The target is a DUF2795 domain-containing protein from Microbacterium.

Target sequence: MANDPVTRIELYYAIENAFTSPPTDAAALIAAAREHHARPEIIDVLGNLPEGEQFRRLRDVWEHFPDMPTGAVDTLKPTAEGQN

Starting minibinder: PSAEDVLDIVSNAPSDREKEAAIRRLGVSERMADLVARMGARSKDPNQRRLARFLRRRKRRLAAA

Predicted starting complex, target first:
Amino acid sequence: MANDPVTRIELYYAIENAFTSPPTDAAALIAAAREHHARPEIIDVLGNLPEGEQFRRLRDVWEHFPDMPTGAVDTLKPTAEGQN
Amino acid sequence: PSAEDVLDIVSNAPSDREKEAAIRRLGVSERMADLVARMGARSKDPNQRRLARFLRRRKRRLAAA
């Protein structure tokens, strides 16, 4: 119920290590996310990627998730001002 | 994160406040911010050009502090 949507920053930190030796694929992204202890929602999002597609850079992953929010604040709600 | 990654992620933020928060969460150095601003200024993507303008205003604000 209170689960935040998957965001670009959260996903980036979960999968960045898979891009150490590009190209990578969905299985390697999922493996990297599991090593990062990513929450199940991130695993589910990565599961939407085409199994046979190779990804050379993080941008190639974003193309599958054009509506994914940036995630710069604690939530996507307009409460970012609270850091004052 | 690479300059390309920063550009792709931070330009997606819809407001200056979210851009600033993303910069902080990604740990973007001032040197990286300068590089990203230069890349964004040359981009055909309006969001990346907007990020470049934000970063240049931010740099001026920080230099004046």

All structures and binding outcomes here are computed predictions, and none has been measured.

## Mutant 1: position 17

Changing R to E at position 17, in the binder's second helix, leaves predicted binding about the same. Neither side chain keeps a steady contact with the target, which probably explains why reversing the charge matters so little. The starting design remains the parent sequence.

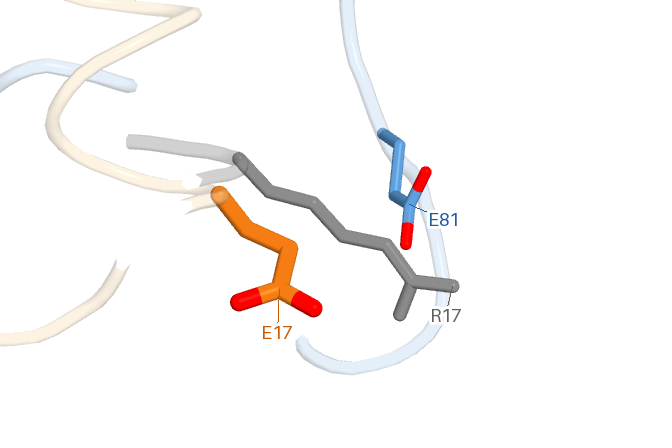
R to E at position 17 is shown with target E81, with the old side chain in gray, the new one in orange and the target in blue. Dashes in these pictures mark polar contacts in a single prediction; the text goes by what most predictions agree on, which may be fewer bonds.

## Mutant 2: positions 9 and 12

With I to A at position 9 and N to M at position 12, the modelled interaction gets weaker. In the parent sequence, these first-helix residues both reach the target: binder I9 nestles against target I9, Y12 and W62, while N12 hydrogen-bonds to target R8 and T70. The mutant has no reliably placed complex. Lost hydrophobic bulk or lost polar bonds could be responsible, and neither substitution is kept.

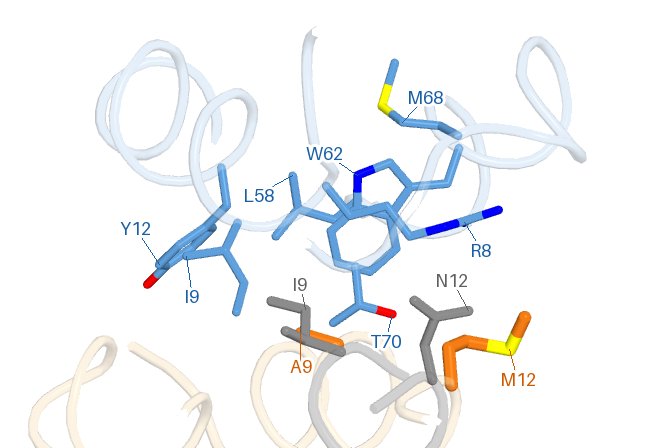
I to A at position 9 and N to M at position 12 appear with target R8, I9, Y12, W62 and T70.

## Mutant 3: position 12

The substitution of N to Y at position 12, made alone, is predicted to make the design bind far more tightly. The hydrogen bond to target R8 disappears, but the tyrosine still lies against R8 and has a backbone hydrogen bond with target T70. Binder D8 also comes to rest on target R59. An aromatic ring probably covers the long arginine side chain better than a small amide can. This mutant becomes the parent sequence.

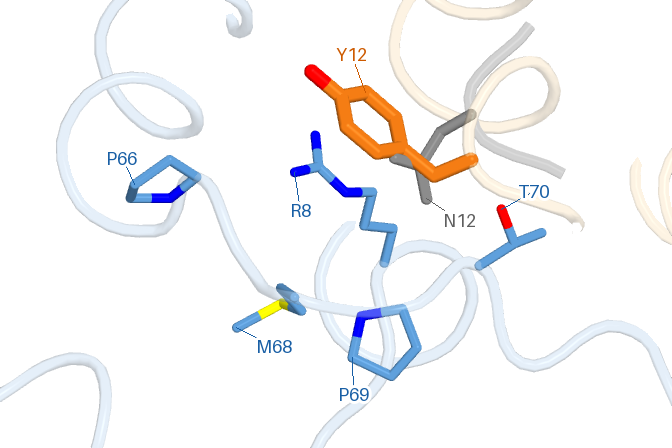
N to Y at position 12 is drawn with target R8, P66, M68, P69 and T70.

## Mutant 4: position 13

A to S at position 13, in the loop after the binder's first helix, is far inferior by the score. Alanine sits against target T70 and shares a backbone hydrogen bond with it. Serine still hydrogen-bonds to T70 but loses the packing. The site seems to favor a snug methyl group over a hydroxyl, which is costly to strip of water. Alanine stays.

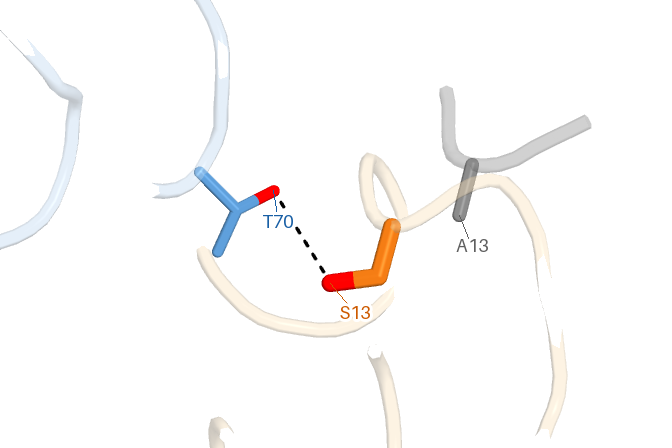
A to S at position 13 is shown beside target T70.

## Mutant 5: position 26

When the second helix carries L to R at position 26, the modelled interaction gets much weaker. The leucine rests against the rings of target Y12 and Y13, whereas the arginine mutant cannot be placed on the target with confidence. A long, charged side chain is probably a poor match for this largely nonpolar patch, and the parent sequence is unchanged.

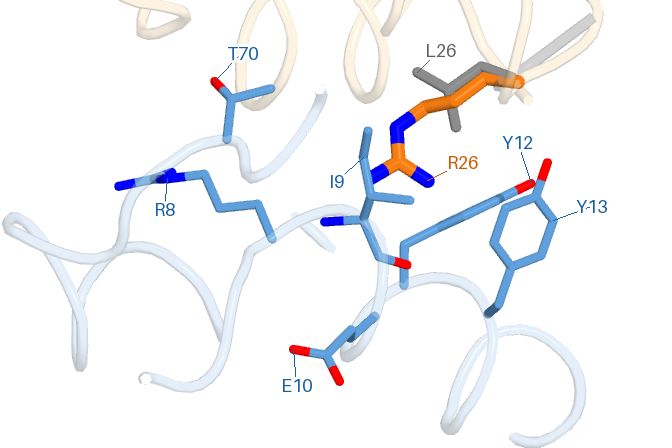
L to R at position 26 is overlaid on the parent's pose, with target I9, Y12, Y13 and their neighbors.

## Mutant 6: position 25

R to Q at position 25, also in the second helix, makes little difference by the score. Both residues lean on target I9, presumably through their methylene groups. Elsewhere, binder D8 gains a salt bridge with target R57 and L26 reaches target I9, while A21 leaves target A72. These shifts bring no clear net benefit, so the substitution is not carried forward.

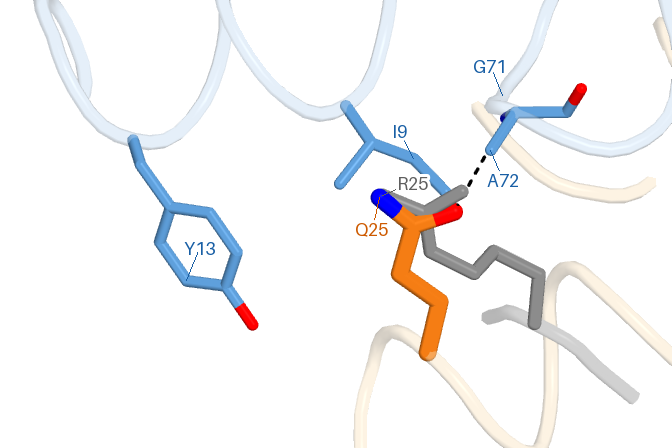
R to Q at position 25 appears with target I9, Y13, G71 and A72.

## Mutant 7: positions 13 and 18

Combining A to F at position 13 with E to K at position 18 gives a mutant predicted to bind far more weakly. F13 touches target T70 and V73 but lacks alanine's backbone hydrogen bond, and K18 only grazes the V73 that E18 lay against. The binder shifts, gaining salt bridges but losing first-helix packing on target Y12, L58 and R59. The large ring may force this movement, though the lysine could contribute. Both substitutions are dropped.

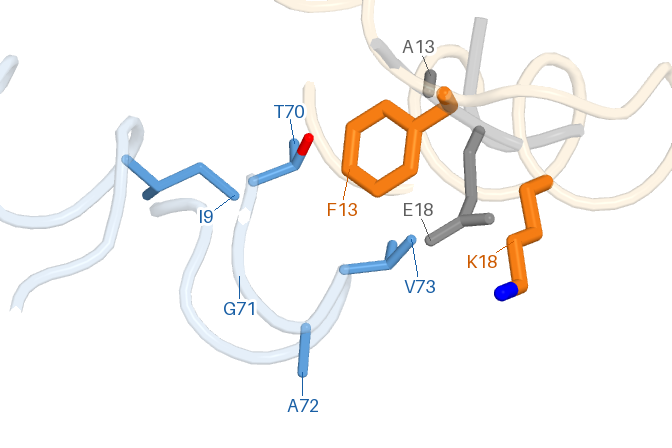
A to F at position 13 and E to K at position 18 are drawn with target I9, T70, G71, A72 and V73.

## Mutant 8: positions 5 and 17

The modelled interaction gets stronger with D to Q at position 5 and R to K at position 17. Residue 5, in the first helix, touches target L58 before and after, while residue 17 still has no steady partner. Nearby, binder D8 gains a salt bridge with target R57 and a hydrogen bond to the backbone of L58. A neutral amide may suit the leucine better than a carboxylate does, but the two substitutions are not tested separately. Both enter the parent sequence.

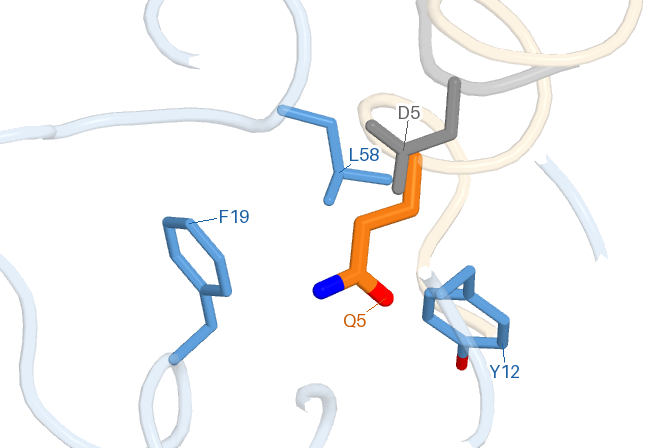
D to Q at position 5 is shown with target Y12, F19 and L58.

## Mutant 9: positions 8 and 18

The mutant with D to Y at position 8 and E to Y at position 18 is much inferior by the score. Binder D8, in the first helix, pairs with target R57 and hydrogen-bonds to the backbone of L58 and R59. Y8 lies against R59 and W62 but gives up those bonds, while Y18 keeps the contact with target V73. Losing a carboxylate suited to this positively charged patch is a plausible cause, although position 18 cannot be excluded. Neither substitution is kept.

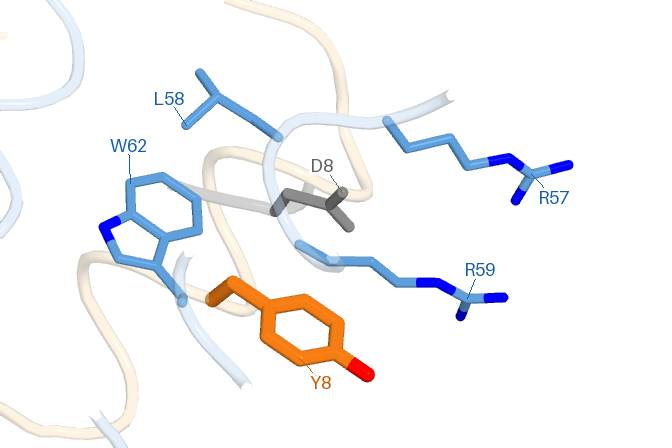
D to Y at position 8 appears with target R57, L58, R59 and W62.

## Mutant 10: positions 14 and 26

With P to I at position 14 and L to I at position 26, the design is predicted to bind more weakly. The loop proline only brushes target T70, and its replacement has no steady contact. I26 retains target I9 but loses Y12 and Y13, and the salt bridges from binder E4 and D8 to target R57 disappear. Isoleucine's different branching may spoil the fit, or the loop may depend on proline's rigidity. The parent sequence stands.

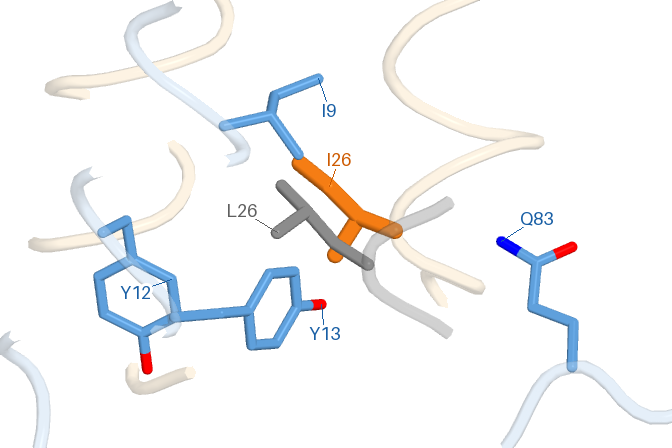
L to I at position 26 is drawn with target I9, Y12, Y13 and Q83.

## Mutant 11: position 26

L to Y at position 26 makes the modelled interaction far weaker. Leucine fits among target I9, Y12 and Y13, but with tyrosine no dependable arrangement of the complex emerges. The space probably cannot accommodate a rigid ring tipped with a hydroxyl, even though its walls are partly aromatic. Leucine is retained.

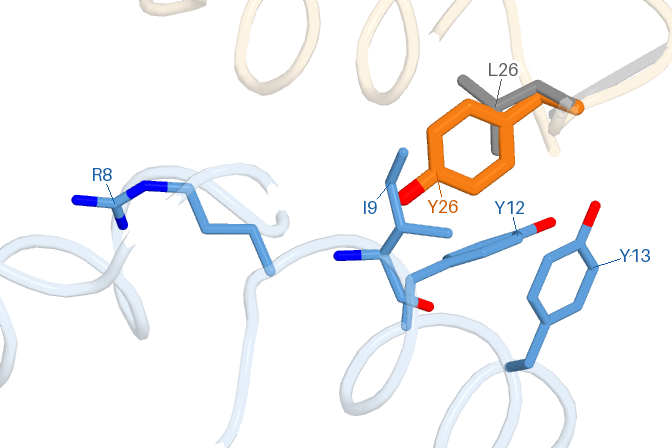
L to Y at position 26 is superimposed on the parent's pose, with target R8, I9, Y12 and Y13.

## Mutant 12: position 26

A mutant carrying L to V at position 26 is predicted to bind much more weakly. Like isoleucine, valine touches target I9 but misses Y12 and Y13, and binder D8 loses its bonds to target R57 and L58. Since this substitution is made alone, it suggests that hydrophobicity is not enough without leucine's reach and shape. It is discarded.

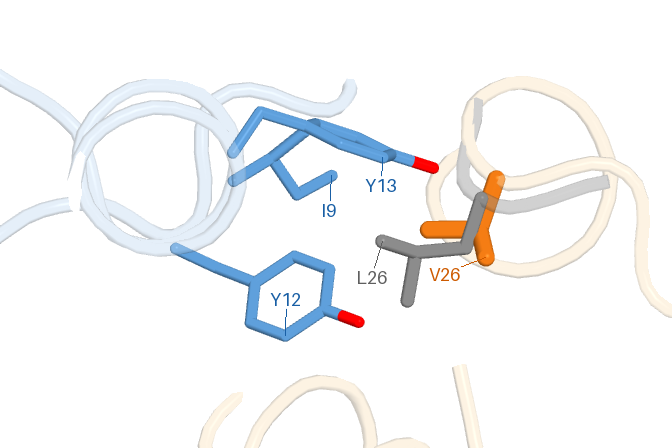
V replaces L at position 26, shown with target I9, Y12 and Y13.

## Mutant 13: position 25

R to Q at position 25, now in a parent sequence containing Q5 and K17, is superior by the score. Glutamine keeps the packing on target I9 and hydrogen-bonds to the backbone of target A72, replacing arginine's bonds with Y13 and G71. Binder I9 gains contact with target I9, and A13 regains its backbone bond with T70, although D8 loses its bonds to R57 and L58.

The shorter side chain may let the binder settle closer against target I9 and the T70 loop. The same substitution was neutral earlier, so its value appears to depend on the surrounding sequence. This mutant becomes the parent sequence.

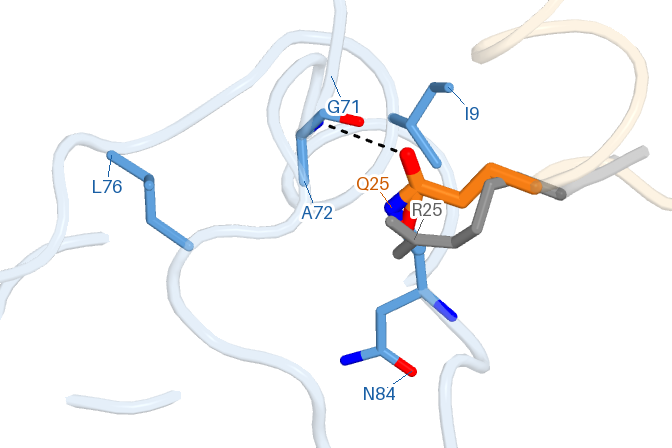
R to Q at position 25 appears with target I9, G71, A72, L76 and N84.

## Mutant 14: position 21

Predicted binding is essentially unchanged by A to S at position 21. This second-helix alanine only skims target A72 and V73, and serine makes no steady contact. Binder E18 slips off V73, while Q25 gains a backbone hydrogen bond with target Y13. The position seems peripheral enough to tolerate a hydroxyl, but the parent sequence keeps alanine.

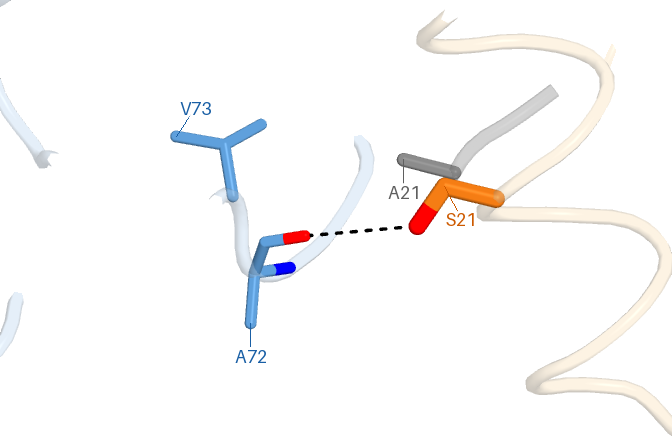
A to S at position 21 is drawn beside target A72 and V73.

## Mutant 15: position 5

Substituting Q to Y at position 5 yields a design far inferior by the score. In the current parent sequence, Q5 hydrogen-bonds to target Y12 and lies against both Y12 and L58. Tyrosine preserves the packing but not the bond, and binder D8 loses its hydrogen bond to the backbone of target R59. A flexible amide apparently serves here better than a bulky ring, so glutamine stays.

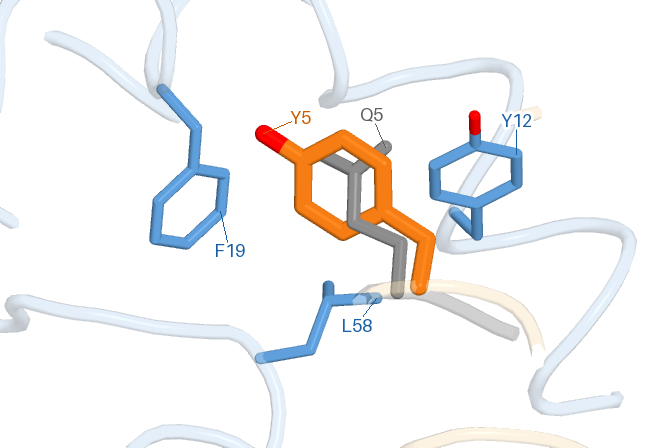
Q to Y at position 5 is shown with target Y12, F19 and L58.

## Mutant 16: positions 1 and 26

The modelled interaction gets far weaker with P to Y at position 1 and L to Q at position 26. In the parent sequence, the N-terminal proline touches target Y12, and L26 contacts target I9 and Y13. The mutant's position on the target is too uncertain to assign contacts. A polar residue at position 26 is a likely culprit given the earlier results there, but Y1 may share the blame. Neither is carried forward.

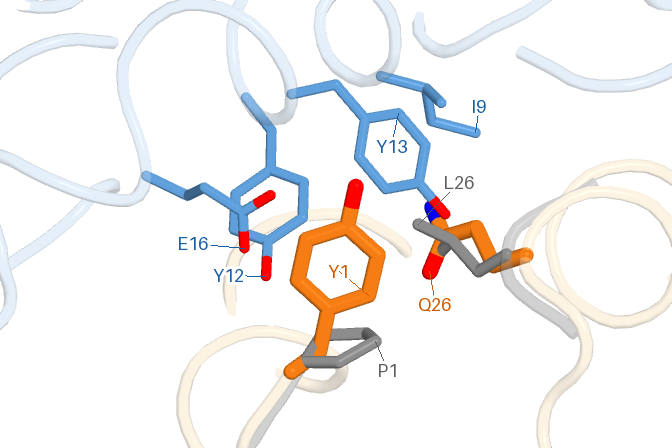
P to Y at position 1 and L to Q at position 26 are overlaid on the parent's pose, with target I9, Y12, Y13 and E16.

## Mutant 17: position 5

With Q to P at position 5, the design is predicted to bind far more weakly. Proline still touches target Y12, but loses both the hydrogen bond to it and the contact with target L58. Lacking a backbone NH, it may also disturb the first helix. The parent sequence is retained.

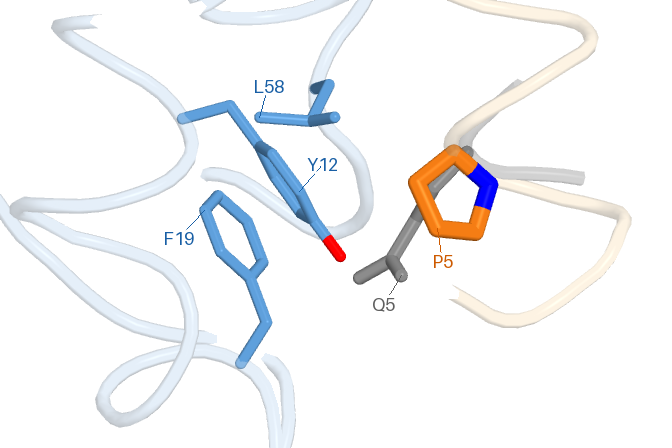
Q to P at position 5 appears with target Y12, F19 and L58.

## The resulting design

Mutant 13 is the best design overall, with a confidently modelled interface and much tighter predicted binding than the start. It carries D to Q at position 5, N to Y at position 12, R to K at position 17 and R to Q at position 25.

Final sequence: PSAEQVLDIVSYAPSDKEKEAAIRQLGVSERMADLVARMGARSKDPNQRRLARFLRRRKRRLAAA

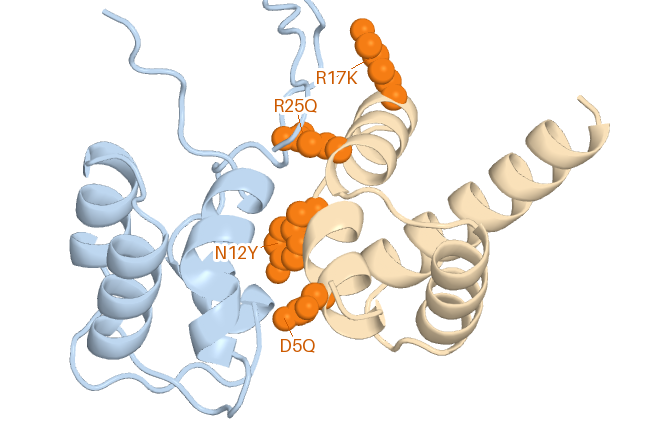
The whole final complex shows the target in pale blue and the binder in pale orange, with side chains that differ from the start as orange spheres.

## What this target wants

The predictions favor closely fitted nonpolar side chains against target I9, Y12, Y13 and L58, supplied by binder I9 and L26. Leucine is preferred at position 26 over every alternative tried. The largest gain comes from tyrosine at position 12, which in the final model lies against target R8 and W62. Beside it, position 13 favors a small, nonpolar alanine against target T70.

Around these contacts, the models favor glutamine at position 5, bonding to target Y12, and at position 25, bonding to the backbone of target A72. Acidic E4, D8 and D45 complement target R57 and R59, though their individual contributions are not isolated. Positions 17 and 21 tolerate the substitutions tried.

The predictions argue against charged, polar, aromatic or beta-branched residues at position 26, serine at position 13, and tyrosine or proline at position 5. Aromatic residues at positions 8 and 13 and alanine at position 9 also look unfavorable, but that evidence comes only from double mutants.